# Minibinder variants against a DUF2383 domain-containing protein

The target was a DUF2383 domain-containing protein from Sphingobacteriales.

Target sequence: MKSINVKQITNLHNDALRGLDFYAQELTILQERLEEIAADNTGKEVLEKVEHFQNQFIIHRQQIDDLRHYLHANLKTIEVQITENTGFVTESSLDKNKNLYEQYVTEENIFNEMHHEFNRFAAEWM

Starting binder sequence: SSAEELSPEEREKLWEILKRIYRRLHSRLKRKGNSREAYRMMAPLIVKILEKRGMDKKEFLRSLGYSEEEAEEIIEMAEEN

Predicted starting complex, target first:
């Protein structure tokens, strides 16, 4: 039986969910900036970069939405297990928590790389 | 830069670039299934460029194969932001 600190597991899920909420808010800001650049610049070179970032924002929005869905579902499963099994969580739920958290960290890293790239683009054209 | 500064040749070139961009972005949305929020991100981008440059938004969307009703819905979605 693998006993683990339930509070620690719940904190990891909630940490990831808060991070995903933050990045969803950042996407809204980035989108507004992209739209301003696109409206003011009609050259082919700029518009190709605008398309690139629009595509990236769509990809990240989809990934954020997917991860939020899976994190909420796994958290609910864990809470039921704790209530019904005297504080014990299945190994399958623990493995899923670790996997989802790793996916969140990966998303965070890729998002931040894209954000820096966008800031350099925006500095050039805004 | 005002909406009326582009030459007819520049407007035609921009029109074709925007159609290519729209088609590629729309294709991505279709492959990933129905993601209404991602779609809402794409529509304002194209509509704002068209409006800033004095290009007919309905005519643009109609040229992509949308009905007038579909074009009006897309424009309304873009303007909700």
């Amino acid at each position: 039986m693998k006993s683990i600190n339930v509070k620690q597991i719940t904190n990891l899920h909630n940490d990831a969910l808060r991070g995903l909420d933050f990045y969803a808010q950042e996407l809204t800001i980035l989108q507004e900036r992209l739209e301003e650049i696109a409206a003011d610049n009609t050259g082919k070179e700029v518009l190709e970069k605008v398309e690139h970032f629009q595509n990236q924002f769509i990809i990240h929005r989809q990934q954020i939405d997917d991860l939020r869905h899976y994190l909420h579902a796994n958290l609910k499963t864990i809470e039921v297990q704790i209530t019904e099994n005297t504080g014990f969580v299945t190994e399958s739920s623990l493995d899923k928590n670790k996997n989802l958290y790793e996916q969140y960290v990966t998303e965070e890293n890729i998002f931040n790389e894209m954000h820096h790239e966008f800031n350099r683009f925006a500095a050039e054209w805004m | 830069s005002s909406a009326e500064e582009l030459s007819p040749e520049e407007r035609e070139k921009l029109w074709e670039i925007l159609k290519r961009i729209y088609r590629r972005l729309h294709s991505r949305l279709k492959r990933k299934g129905n993601s209404r929020e991602a779609y809402r991100m794409m529509a304002p981008l194209i509509v704002k460029i068209l409006e800033k440059r004095g290009m007919d938004k309905k005519e643009f969307l109609r040229s992509l194969g949308y009905s007038e009703e579909e074009a009006e819905e897309i424009i309304e979605m873009a303007e909700e932001n």

Nothing was measured at the bench; all structures and effects on binding were computed predictions.

## 1. R53->F

The R53->F variant showed a large loss in predicted affinity against the starting binder, which remained the template, the best design so far. In binder helix 2, R53 had hydrogen-bonded to the backbone of target A39 and rested against T42. The variant could not be placed reliably, possibly because phenylalanine cannot donate that bond.

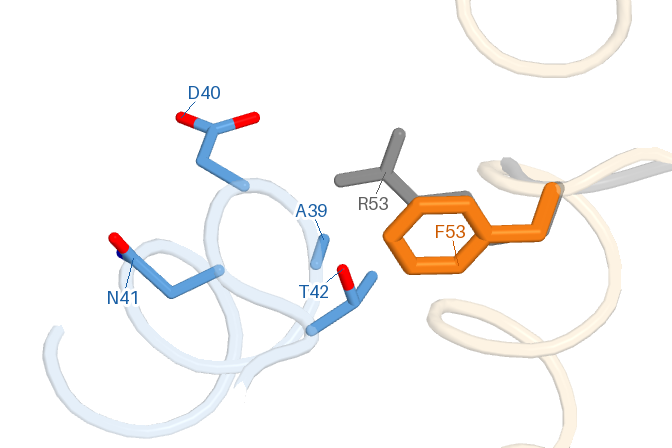
R53->F laid onto the template's pose, with the old side chain gray, the new one orange and target A39, D40, N41 and T42 blue. Dashes in these pictures mark polar contacts in a single prediction; the text counts only contacts that most of the models share.

## 2. I49->M

I49->M was predicted to destabilize the complex greatly and was dropped. I49, in binder helix 2, had sat against target A38. No dependable binding mode emerged with methionine, suggesting that a compact, branched side chain suited this small hydrophobic spot better than a long, flexible one.

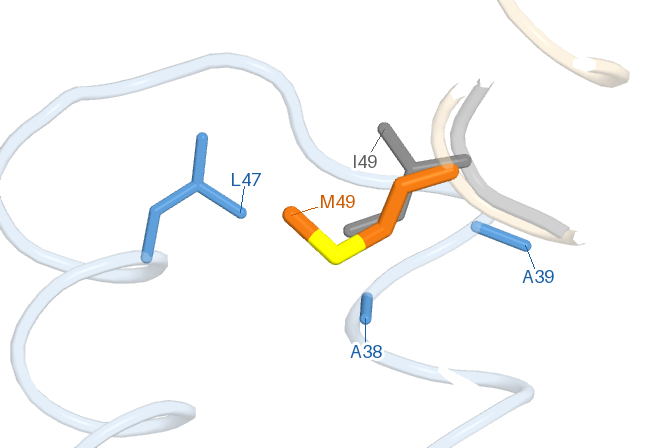
I49->M with target A38, A39 and L47.

## 3. M41->L

Adding M41->L to the binder was expected to make binding much weaker, so the template stood. From helix 2, M41 had touched target Q31, F57 and R61, with a backbone hydrogen bond to Q31. The variant's placement was uncertain; leucine may have lacked the reach and flexibility to fit among these residues.

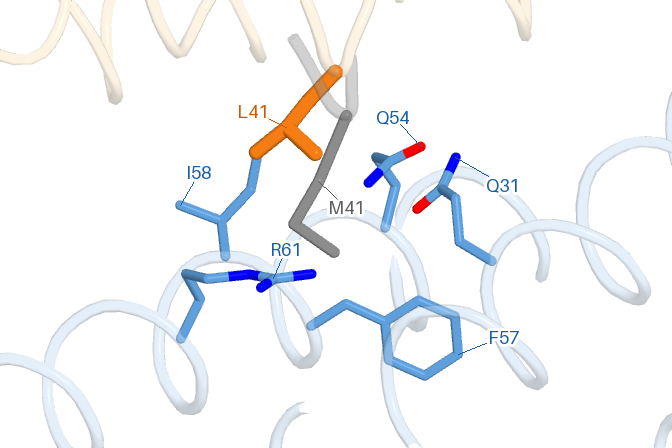
M41->L with target Q31, Q54, F57, I58 and R61.

## 4. K48->R

Due to K48->R, the modelled interaction was severely undermined, and lysine stayed. K48, in binder helix 2, had formed a salt bridge with target E35. Arginine preserved the charge yet gave no trustworthy arrangement of the complex, a result the contacts did not explain.

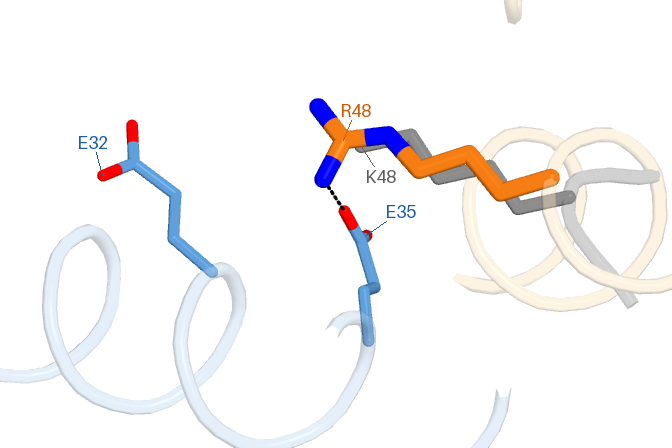
K48->R with target E32 and E35.

## 5. N34->Y

The N34->Y variant gained predicted affinity and became the template. In the loop between the binder's helices, N34 had made no lasting target contact, whereas tyrosine lay against target I58 and Q62. Neighbouring binder S35 also gained a backbone hydrogen bond to target Q62 and a hydrogen bond to D65. The ring probably anchored the loop by covering hydrophobic surface.

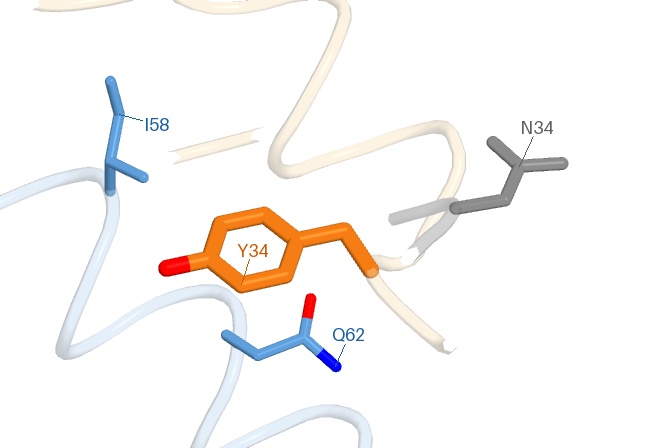
N34->Y with target I58 and Q62, the old binder laid onto the new pose.

## 6. R24->G

R24->G strongly destabilized the computed complex and was discarded. R24, in binder helix 1, had formed a salt bridge with target E51. Glycine made no steady contact, and binder S35 lost its bonds to target Q62 and D65. Both the missing charge pair and glycine's tendency to loosen helices could have contributed.

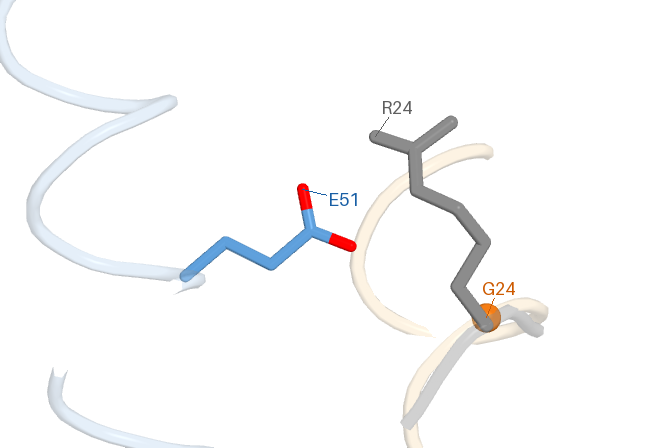
R24->G with target E51.

## 7. I21->Y

With I21->Y, binding was predicted to be far weaker, and the template was kept. I21, in binder helix 1, had nestled against target L47 and E51. The tyrosine design found no reliable position on the target, perhaps because its rigid ring was too bulky for the space between the helices.

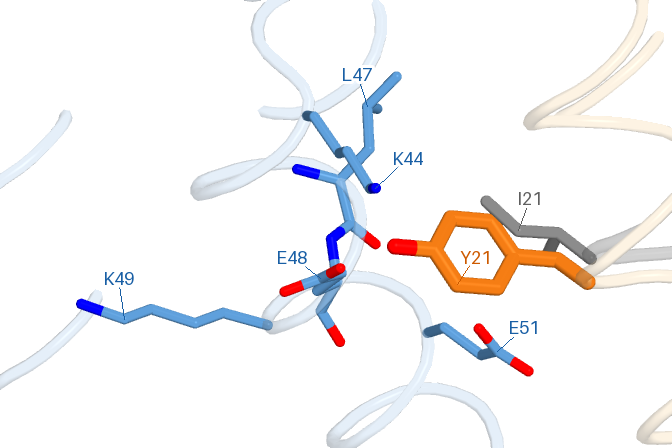
I21->Y laid onto the template's pose, with target K44, L47, E48, K49 and E51.

## 8. K48->H

K48->H badly undermined the predicted interaction and was not retained. Histidine still touched target E35 but lacked lysine's salt bridge, and binder A38 lost contact with target Q62. Histidine is mostly uncharged at neutral pH, but arginine had also fared poorly here, so lysine's shape probably mattered as well as its charge.

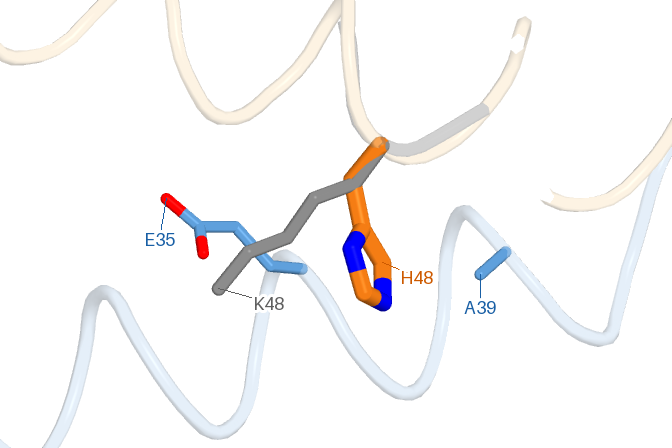
K48->H with target E35 and A39.

## 9. E37->D

The E37->D variant lost predicted affinity and was set aside. E37, in binder helix 2, had leaned on target R61; aspartate, with the same charge but one carbon fewer, apparently could not reach it. Hydrogen bonds from binder R28 to target N55 and from binder S35 to target D65 also disappeared.

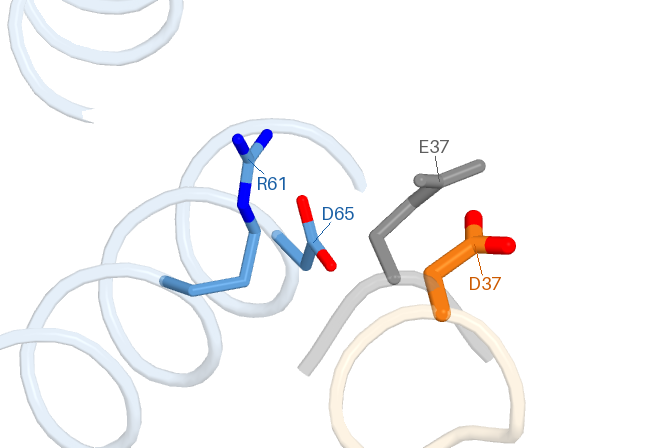
E37->D with target R61 and D65.

## 10. S35->H

The computed outcome of S35->H was a less stable complex, so serine stayed in the binder loop. Its hydrogen bonds to target Q62 and D65 gave way to no persistent contact. Binder R53 gained a bond to the backbone of target D40, but binder A38 parted from target R61 and Q62, and binder M41 from target Q31. The larger residue may have shifted the loop and helix 2.

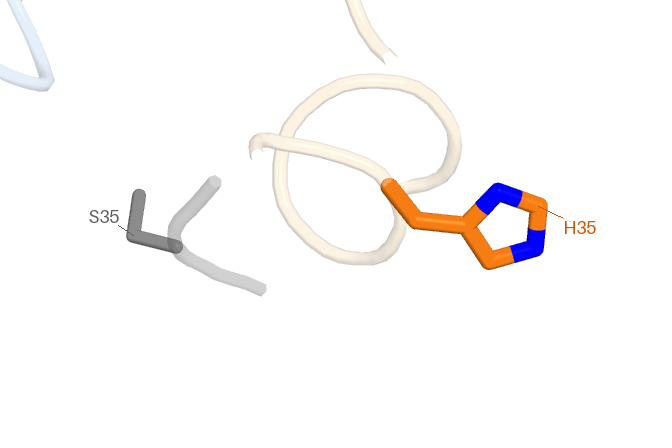
S35->H, the old binder laid onto the new pose, with no target residue near enough to draw.

## 11. L25->N

Introducing L25->N was expected to weaken binding sharply, and the change was dropped. L25, in binder helix 1, had fitted against target E51, Q54 and N55; with asparagine, the binding mode was unresolved. Although those target residues are polar, leucine probably covered their carbon atoms in a way a small amide could not.

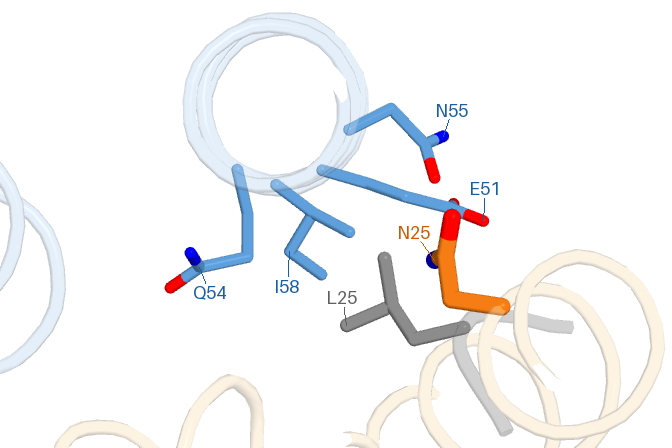
L25->N laid onto the template's pose, with target E51, Q54, N55 and I58.

## 12. R53->H

After R53->H, the modelled interaction was essentially undisturbed, and the template kept arginine. Histidine preserved both the hydrogen bond to the backbone of target A39 and the contact with T42, although binder S35 sat less closely against target D65. Set beside phenylalanine on the earlier template, this suggested that hydrogen bonding mattered more here than a full positive charge.

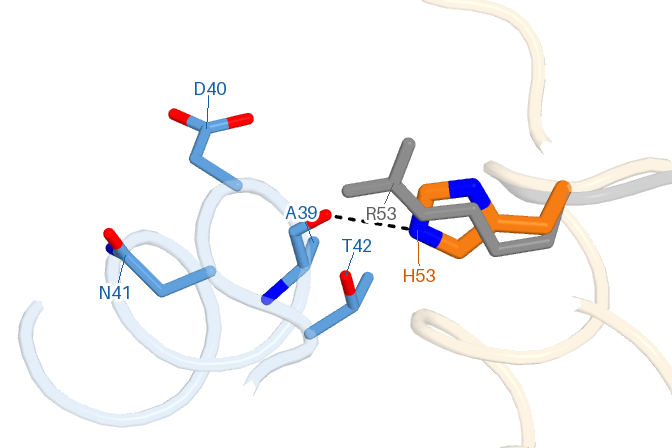
R53->H with target A39, D40, N41 and T42.

## 13. G33->L

The G33->L variant showed a loss in predicted affinity and was not carried forward. Neither residue at this binder loop position held a target contact, but packing was lost between binder S35 and target D65 and between binder M41 and target I58. Glycine may have allowed a turn that leucine strained.

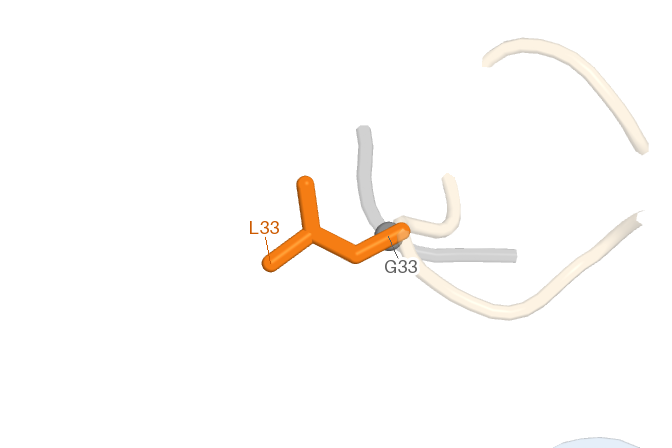
G33->L, with no target residue near enough to draw.

## 14. L29->I

L29->I was predicted to stabilize the complex and joined N34->Y in the template. Both side chains reached target I58 from binder helix 1. Binder A38 gained contact with target I58 and left R61, while binder S35 let go of target D65. A snugger fit around I58 was plausible, though these mixed shifts did not settle the cause.

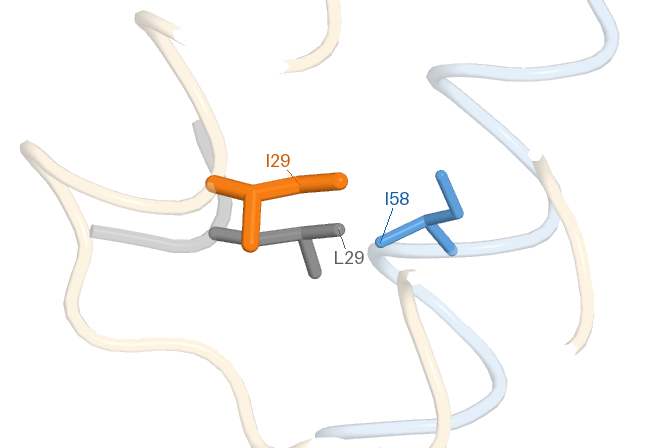
L29->I with target I58.

## 15. L14->R

Adding L14->R made predicted binding much weaker, so leucine stayed in binder helix 1. Either residue touched target T42, but with arginine, binder I17 lost target K44 and L47, and binder R53 switched its hydrogen bond from the backbone of target A39 to that of N41. The long, charged side chain seemed to unseat this end of the interface.

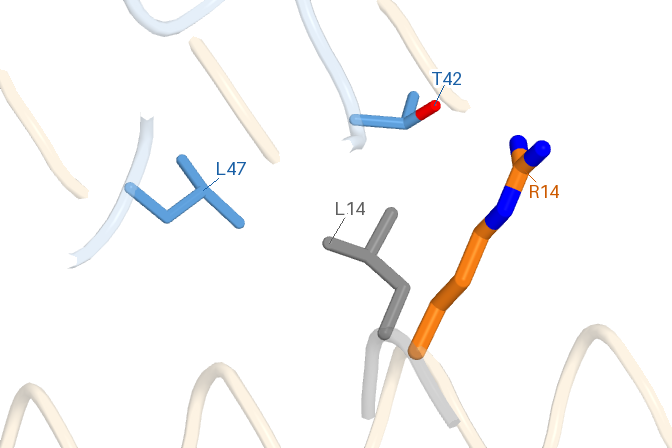
L14->R with target T42 and L47.

## 16. Y34->T

Due to Y34->T, the computed interaction was undermined, and tyrosine was retained. Threonine kept neither of the ring's contacts with target I58 and Q62, and binder S35 lost its backbone hydrogen bond to Q62. Like the original asparagine, it was probably too small to bridge from loop to target.

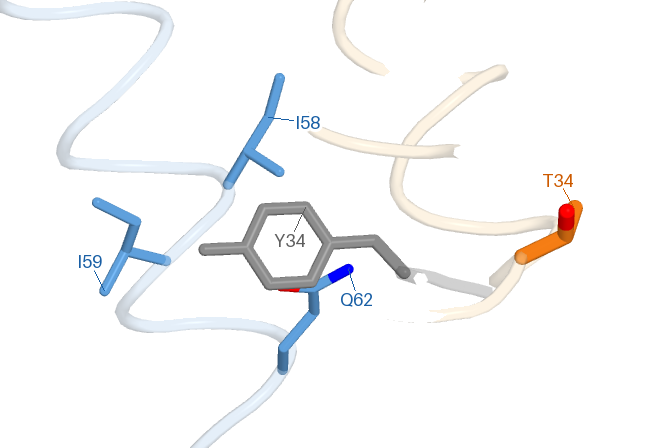
Y34->T with target I58, I59 and Q62.

## 17. P44->R

The P44->R variant brought a gain in predicted affinity and became the template. In binder helix 2, proline had only grazed target E35, whereas arginine lay along it and formed a salt bridge. Binder S35 gained a hydrogen bond to target Q62, while binder R24, M41 and L45 lost packing against target E51, L27 and L34, respectively. The new charge pair likely helped, as might removing a proline from a helix.

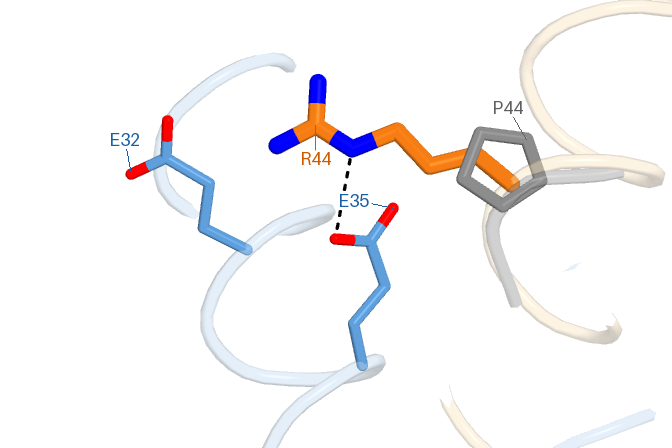
P44->R with target E32 and E35.

## 18. I21->K

I21->K left the predicted stability of the complex about unchanged and was not adopted. Lysine kept isoleucine's contacts with target L47 and E51 and added a salt bridge to E51. However, binder I17 lost target L47, and target N55 lost its contact with binder L25 and its hydrogen bond from binder R28, possibly cancelling the benefit. A slender chain apparently fitted where tyrosine had not.

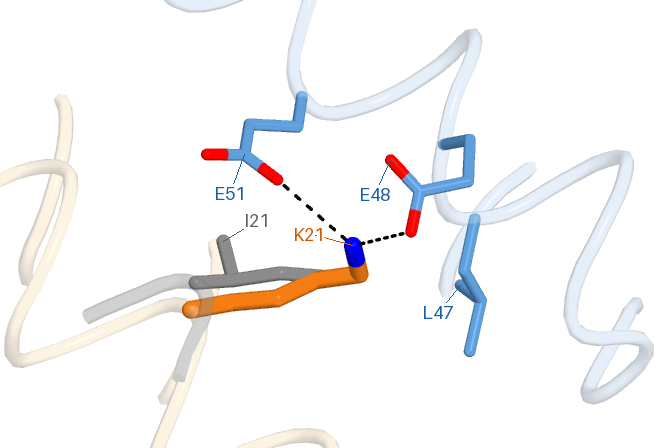
I21->K with target L47, E48 and E51.

## The best design and what the target favored

Design 17, carrying L29->I, N34->Y and P44->R, ranked highest overall. It was predicted to be far better than the starting binder, and its interface was modelled with confidence.

Final binder sequence: SSAEELSPEEREKLWEILKRIYRRLHSRIKRKGYSREAYRMMARLIVKILEKRGMDKKEFLRSLGYSEEEAEEIIEMAEEN

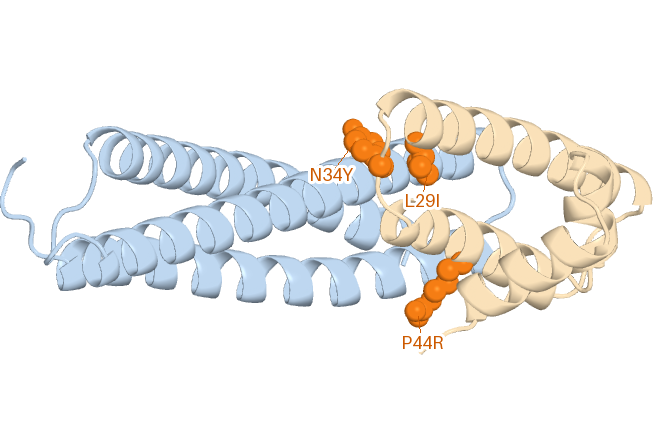
The whole final complex, with the target pale blue, the binder pale orange and side chains that differ from the start as orange spheres.

The predictions favored hydrophobic cover around target I58, supplied by binder I29, A38, a flexible M41 and a large ring at Y34. Further along, they favored aliphatic side chains at binder L25, I49 and L14, facing target Q54, A38 and T42, respectively. Binder position 21 accepted either isoleucine or lysine.

Around this core, the preferred design paired opposite charges: binder R24 with target E51, binder E37 with target R61, binder R44 with target E35, and the untested binder K52 with target D40. Lysine was favored at binder position 48, although its own salt bridge was absent from the final model. Binder position 53 did best with a hydrogen-bond donor for the backbone of target A39.

The predictions argued against bulk at binder loop positions 33 and 35, tyrosine at 21, phenylalanine at 53, arginine at 14, asparagine at 25, and shorter side chains at 24, 34 and 37. They also gave no reason to treat conservative changes as safe, since M41->L, K48->R and I49->M each brought a large predicted loss in the starting binder.